# Substitutions in an antibody Fv directed at an ABM domain-containing protein

The target is an ABM domain-containing protein from Mycoplasmatota.

Target sequence: MIFAKATLYQVKEEKLKGFVDYMFILTKKTRMLSNNLSFEYGFNGKDIILFERWTSLQEYENHIKTQEYSKELSTLKKMSRGVVVLYSMDTLS

Starting VH and VL, each numbered sequentially: VH: EVKLVESGEGLVKPGGSLKLSCAASGFKFSDYGMSWVRQTPEKRLDWVAYINANGNLKYYADTVKGRFTISRDNARNTLYLQMSSLKSEDTAMYYCTRFVYTEDSDDRDVWGTGTTVTVSS VL: DIVMTQSQKFMSTSVGDRVSVTCKASQNVDDLLAWYQQKSGQSPKVVIYSMSNRDSGVPDRFTGSGSGTDFTLTISNVQSEDLAEYFCHQGFQLPLTFGGGTKLEIK

None of these binders has been made or tested, and all structures and binding effects are predictions.

## VH Asn56→Arg + VL Leu94→Phe

VH Asn56 hydrogen-bonds to target Asn44, while VL Leu94 rests on target Val84 and pairs backbones with Val85. With both substitutions, predicted affinity increases, and they are carried forward. VH Arg56 lies against target Asn44, which gains a hydrogen bond from VH Asn52. VL Phe94 keeps the leucine's contacts and also reaches target Leu86, so wider hydrophobic coverage may contribute.

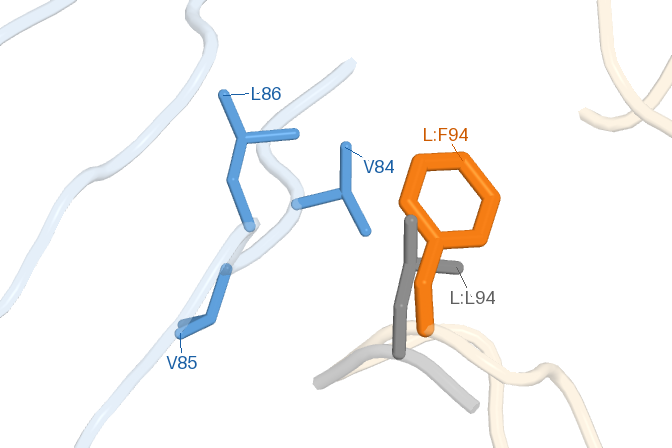
VL Leu94→Phe beside target Val84, Val85 and Leu86, with the old side chain gray, the new one orange and the target blue. Throughout, dashed lines are the polar contacts of just the one model drawn; some don't hold up in repeat predictions, and the text doesn't count them.

## VH Asp31→Phe + VH Leu57→Ile + VH Thr102→Ser

VH Asp31 forms a salt bridge with target Lys46, VH Leu57 touches target Asn44, and VH Thr102 meets target Arg81 and Gly82. Predicted binding is greatly reduced. No reliable pose emerges, so the loss of the aspartate's charge is only a possible cause.

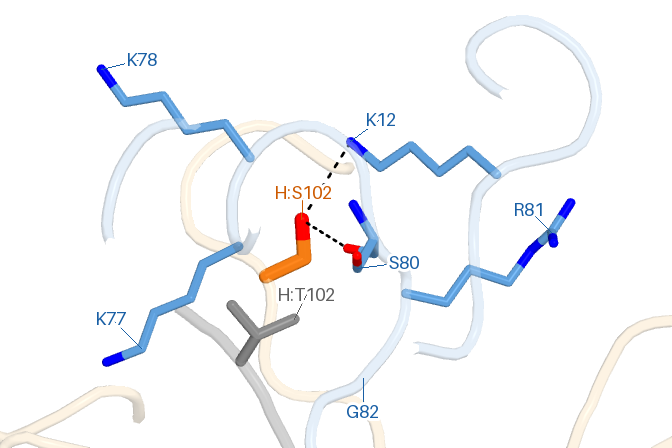
VH Thr102→Ser near target Ser80, Arg81 and Gly82.

## VH Asn52→Tyr + VH Tyr101→Leu + VH Ser105→Asn

VH Asn52 hydrogen-bonds to target Asn44 and Asp47, VH Tyr101 grazes target Arg81 to Val83, and VH Ser105 has no lasting contact. The candidate is far inferior by the score and cannot be placed confidently. Tyrosine may be too bulky for the asparagine's polar site, though the other substitutions could be responsible.

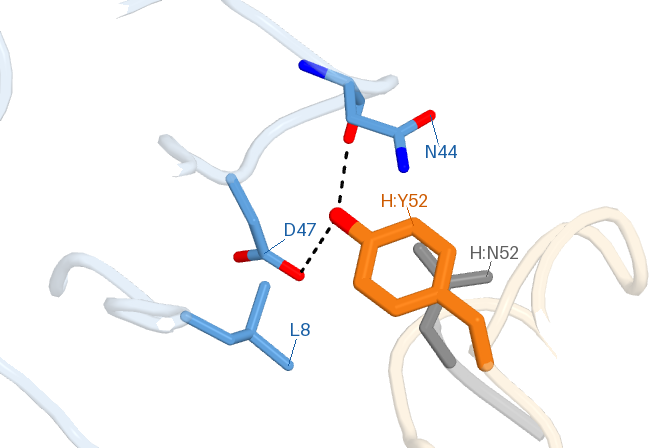
VH Asn52→Tyr with target Leu8, Asn44 and Asp47.

## VH Asn54→Asp + VH Tyr101→Leu + VL Phe94→Trp

VH Asn54 hydrogen-bonds to target Asn44, VH Tyr101 skims target Arg81 to Val83, and VL Phe94 covers target Val84 and Leu86. Predicted affinity decreases sharply, and the pose is uncertain. VH Tyr101→Leu recurs from the preceding candidate, which makes it a suspect without isolating it.

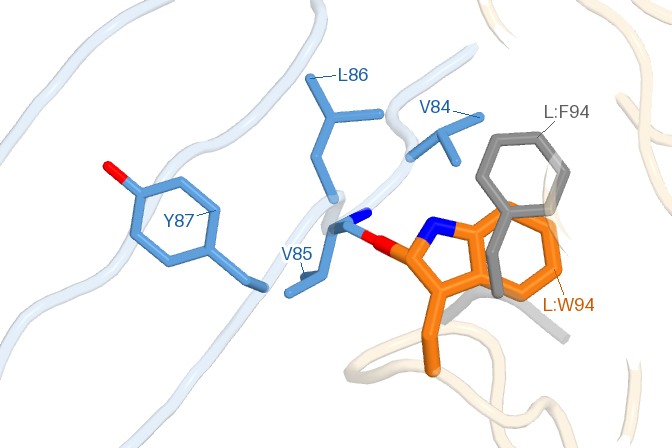
VL Phe94→Trp beside target Val84 to Tyr87.

## VH Thr102→Trp + VL Gln93→Leu

VH Thr102 sits against target Arg81 and Gly82, and VL Gln93 against target Val85. The pair is predicted to destabilize the complex severely. Tryptophan might crowd the threonine's site, but there is no dependable structure to confirm this.

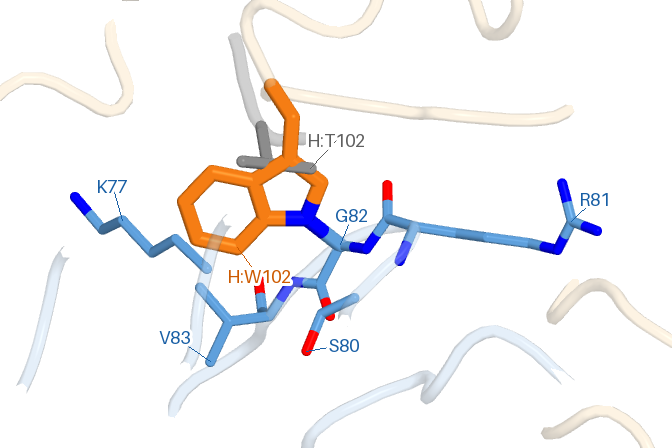
VH Thr102→Trp near target Lys77 and Ser80 to Val83.

## VH Lys28→Ser + VH Leu57→Tyr + VL Asp31→Ala

VH Lys28 and VL Asp31 form salt bridges with target Glu13 and Lys77, respectively, and VH Leu57 touches target Asn44. Predicted binding is much reduced. Removing both charges is a plausible cost, although the binding geometry is unresolved.

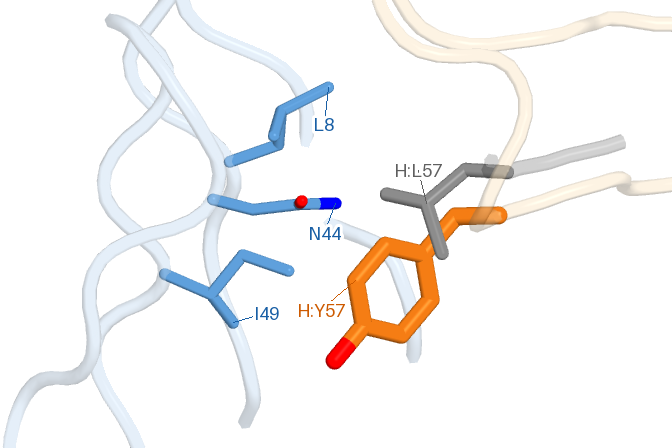
VH Leu57→Tyr with target Leu8, Asn44 and Ile49.

## VH Ser105→Tyr + VL Gln93→Tyr

VH Ser105 has no stable partner, and VL Gln93 rests on target Val85. This candidate is inferior by the score. Neither tyrosine adds a contact. VL Phe92 gains target Val83, but contacts with target Leu8 and Lys78 disappear, as does the backbone bond from VL Phe94 to target Val85. The added bulk may shift the interface.

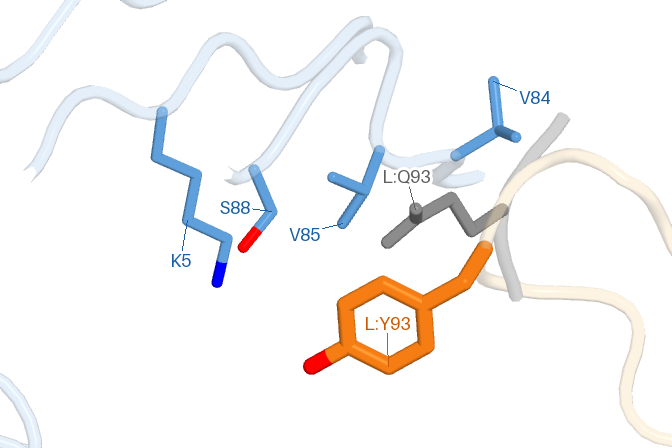
VL Gln93→Tyr among target Lys5, Val84, Val85 and Ser88.

## VH Thr102→Ser + VL Phe94→Leu

VH Thr102 contacts target Arg81 and Gly82, while VL Phe94 spans target Val84 and Leu86. Predicted binding is essentially unchanged, and neither substitution is kept. The new residues give up target Gly82 and Leu86, but the serine hydrogen-bonds to the backbone of target Ser80, perhaps offsetting those losses.

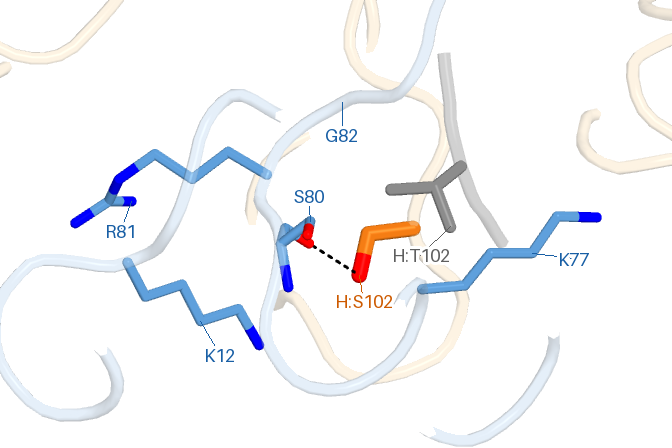
VH Thr102→Ser beside target Ser80, Arg81 and Gly82.

## VH Asp31→Leu + VH Tyr32→Leu

VH Asp31 pairs with target Lys46 but lies near the like-charged Glu13, and VH Tyr32 leans on target Arg81. Predicted affinity decreases. VH Leu32 still meets that arginine, but VH Leu31 makes only glancing contacts, and VH Lys28 loses its salt bridge to target Glu13. This charged patch appears to prefer polar partners.

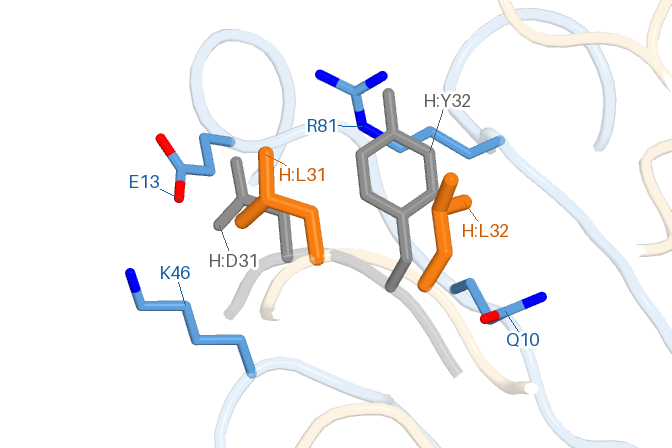
VH Asp31→Leu + VH Tyr32→Leu with target Gln10, Glu13, Lys46 and Arg81.

## VH Ala53→Arg + VH Tyr101→Phe

VH Ala53 scarcely reaches target Asp47, and VH Tyr101 only brushes target Arg81 to Val83. The substitutions are predicted to stabilize the complex and join the best design so far. VH Arg53 forms a salt bridge with target Asp47, lies along Lys46 and hydrogen-bonds to the Val11 backbone. VH Phe101 settles on target Gly82 and Val84 and pairs backbones with Val83, perhaps fitting better without the hydroxyl. VH Tyr50 also gains a hydrogen bond to target Gln10. Together these gains seem to outweigh lost salt bridges to target Lys46 and Lys77.

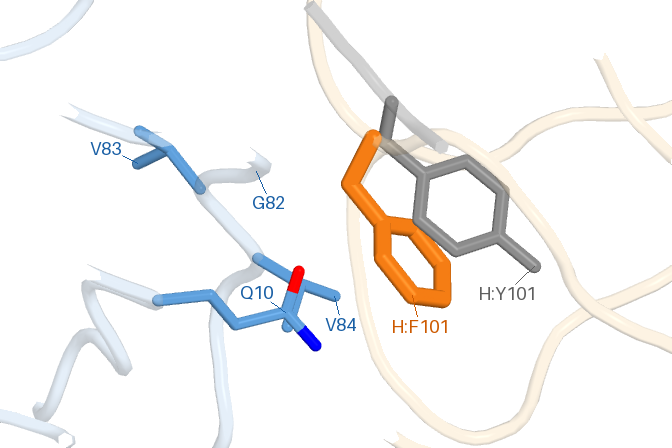
VH Tyr101→Phe with target Gln10, Gly82, Val83 and Val84.

## VH Tyr50→Leu + VL Phe92→His

VH Tyr50 touches target Leu8 and hydrogen-bonds to Gln10, while VL Phe92 holds target Val85 through packing and a backbone bond. Predicted affinity stays about level, and the candidate is set aside. Histidine preserves both interactions, whereas leucine loses touch with the target. New contacts from VH Arg56 and VH Leu57 to target Asn44 may compensate.

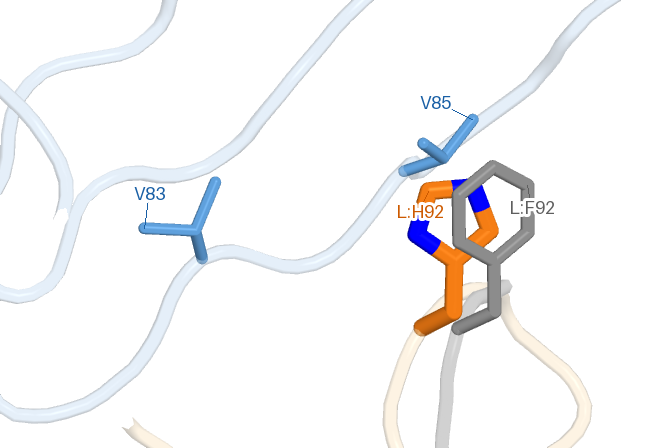
VL Phe92→His beside target Val83 and Val85.

## VL Gly91→Arg + VL Phe94→Leu

VL Gly91 lightly touches target Val83 and Val84, and VL Phe94 covers target Val84 and Leu86. A large decrease in predicted affinity follows. The arginine finds no steady partner, the leucine misses target Leu86, and VH Phe101 loses its backbone bond to target Val83. Because this leucine is tolerated in an earlier candidate, the bulky charge beside hydrophobic residues is the likelier cause.

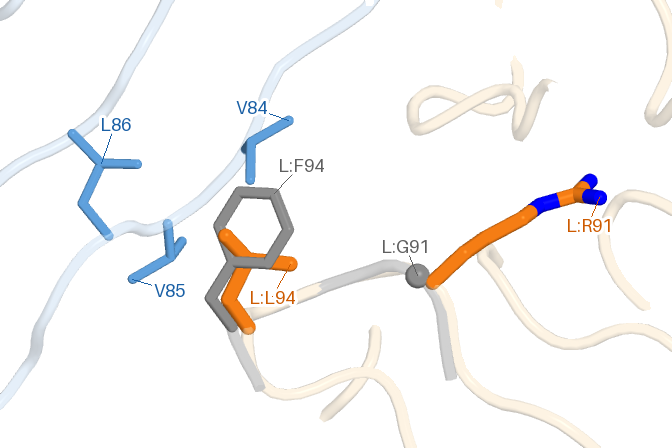
VL Gly91→Arg + VL Phe94→Leu near target Val84, Val85 and Leu86.

## VH Asn54→Asp + VH Glu103→Phe + VL Leu32→Tyr

VH Asn54 hydrogen-bonds to target Asn44, while VH Glu103 and VL Leu32 graze target Lys77 and Val83, respectively. Predicted binding is improved, and all three substitutions are carried forward. VH Asp54 fits against target Gly45 and Lys46 and hydrogen-bonds to the latter's backbone, despite the nearby negative charge of target Asp47. VL Tyr32 lies against target Lys77 and hydrogen-bonds to it and to the Val83 backbone. VH Phe103 makes no lasting contact, so the gain probably comes from the other two.

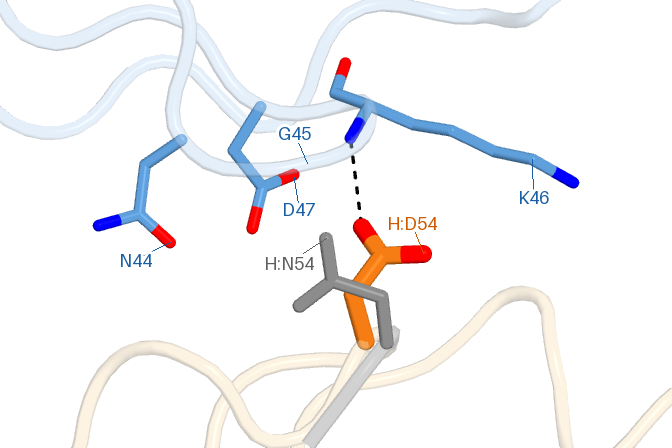
VH Asn54→Asp beside target Asn44 to Asp47.

## VH Gly33→Ser + VL Phe92→Tyr + VL Phe94→Leu

VH Gly33 has no steady contact, VL Phe92 meets target Val85, and VL Phe94 meets target Val84 and Leu86. By the score, this candidate is inferior. The serine and tyrosine add hydrogen bonds to target Gln10 and Lys5, respectively. However, VH Tyr50 loses target Gln10 and Leu8, VH Leu57 also leaves target Leu8, and VL Leu94 falls short of target Leu86. The new bonds apparently do not repay these losses.

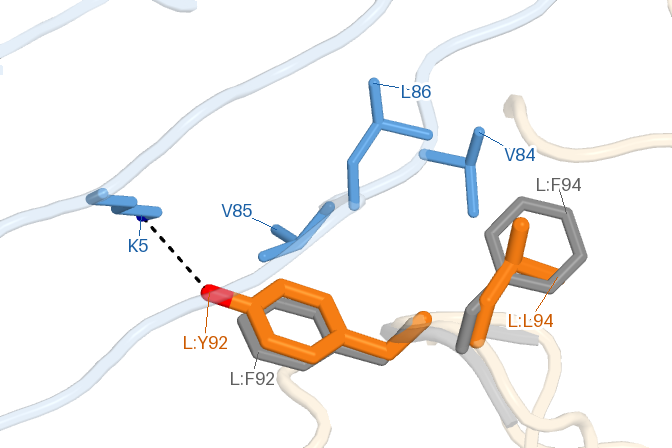
VL Phe92→Tyr + VL Phe94→Leu with target Lys5 and Val84 to Leu86.

## VH Phe99→Ile + VL Gln93→Glu + VL Phe94→Leu

VH Phe99 has no persistent target partner. VL Gln93 touches target Val85 and hydrogen-bonds to Ser88, while VL Phe94 covers target Val84 and Leu86. Predicted binding is reduced. The glutamate adds a bond to the target Ser88 backbone, and salt bridges form elsewhere with target Lys12 and Lys77. Lost packing on target Leu86 and Lys46, with the broken bond from VH Tyr50 to target Gln10, may count for more.

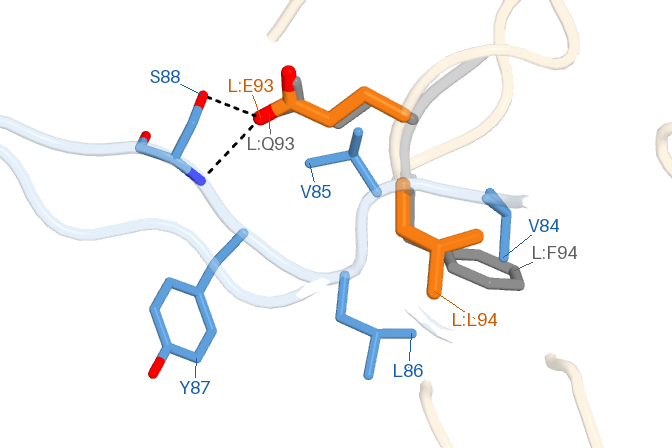
VL Gln93→Glu + VL Phe94→Leu along target Val84 to Ser88.

## VH Tyr32→Phe + VH Asp54→Glu + VL Phe92→Tyr

VH Tyr32 packs against and hydrogen-bonds to target Arg81, VH Asp54 lies on target Gly45 and Lys46, and VL Phe92 holds target Val85. The combination is predicted to destabilize the complex. Lacking the hydroxyl, VH Phe32 hardly reaches target Arg81, and VH Glu54 keeps its bond to target Lys46 but loses the packing there. These losses likely exceed the value of a new hydrogen bond from VL Tyr92 to target Lys5.

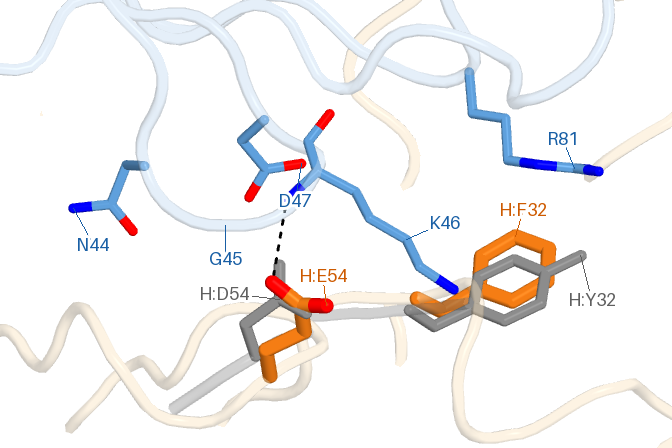
VH Tyr32→Phe + VH Asp54→Glu with target Gly45, Lys46 and Arg81.

## VL Gln93→Glu + VL Phe94→Leu

VL Gln93 contacts target Val85 and Ser88, and VL Phe94 rests on target Val84 and Leu86. Predicted affinity decreases, so this pair is unfavorable even with VH Phe99 intact. The glutamate again bonds to the target Ser88 backbone, and VL Asp30 pairs with target Lys77. The leucine's failure to reach target Leu86 is a plausible cost, though the added charge cannot be excluded.

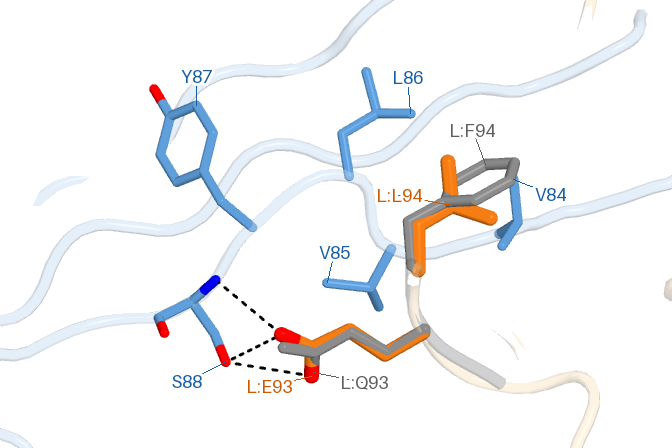
VL Gln93→Glu + VL Phe94→Leu beside target Val84, Val85, Leu86 and Ser88.

## VH Gly33→Ser + VL Phe94→Leu

VH Gly33 lacks a stable contact, while VL Phe94 spans target Val84 and Leu86. Predicted binding is reduced relative to the best design so far. The serine replaces VH Tyr50 as the partner of target Gln10, packing on target Leu8 is lost, and VH Arg53 approaches the like-charged target Arg81. Either this rearrangement or the smaller side chain of VL Leu94 could be responsible.

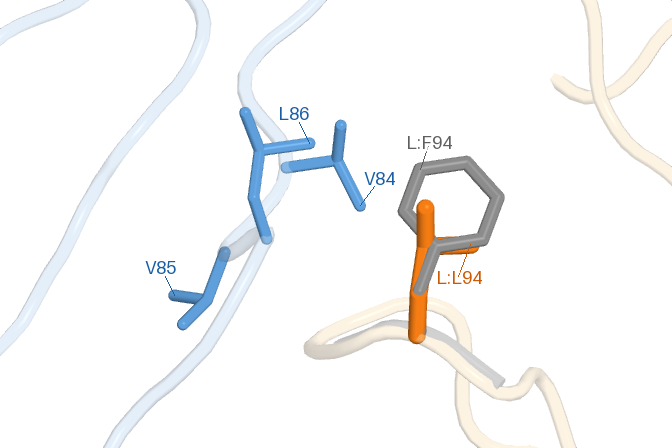
VL Phe94→Leu beside target Val84, Val85 and Leu86.

## The resulting design and what the predictions favor

The best design overall carries VH Ala53→Arg + VH Asn54→Asp + VH Asn56→Arg + VH Tyr101→Phe + VH Glu103→Phe + VL Leu32→Tyr + VL Leu94→Phe. It is far superior to the starting design by the score, and its interface is predicted with moderate confidence.

Final sequences: VH: EVKLVESGEGLVKPGGSLKLSCAASGFKFSDYGMSWVRQTPEKRLDWVAYINRDGRLKYYADTVKGRFTISRDNARNTLYLQMSSLKSEDTAMYYCTRFVFTFDSDDRDVWGTGTTVTVSS VL: DIVMTQSQKFMSTSVGDRVSVTCKASQNVDDYLAWYQQKSGQSPKVVIYSMSNRDSGVPDRFTGSGSGTDFTLTISNVQSEDLAEYFCHQGFQFPLTFGGGTKLEIK

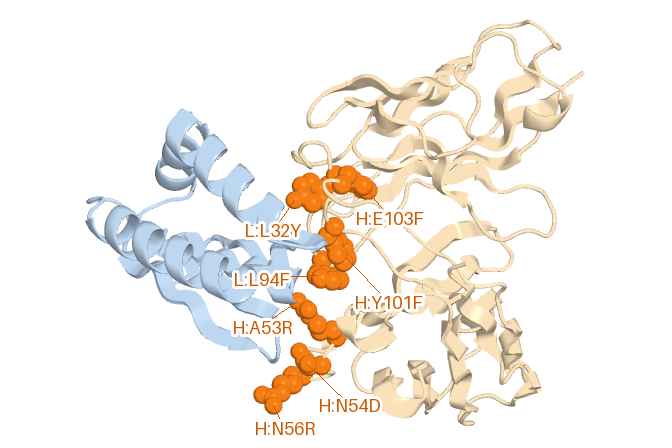
The final complex, with the target pale blue, the binder pale orange and the side chains that differ from the start as orange spheres.

Because substitutions always come in groups, preferences at single positions are inferences. The predictions favor aromatic coverage and backbone pairing along the target strand from Gly82 to Leu86. VH Phe101, VL Phe92 and VL Phe94 supply both, and histidine appears tolerated at VL position 92. VL Tyr32 links this strand to target Lys77, while VH Tyr50, VH Leu57 and VH Tyr59 cover the hydrophobic patch at target Leu8 and Leu86.

Around this core, the predictions favor matched polar side chains. VH Asn52, VH Arg53 and the short VH Asp54 engage target Asn44 to Asp47. VH Asp31, VH Asp107 and the hydroxyl-bearing VH Tyr32 hold target Arg81, and VH Lys28 pairs with target Glu13.

The predictions disfavor hydrophobic replacements at VH positions 31 and 32, leucine at VH position 101, and large residues at VH positions 52 and 102 or VL position 91. Candidates that restore leucine at VL position 94 at best break even, and extra hydrogen bonds bring no predicted gain when they come with a net loss of packing on target Leu8 or Leu86.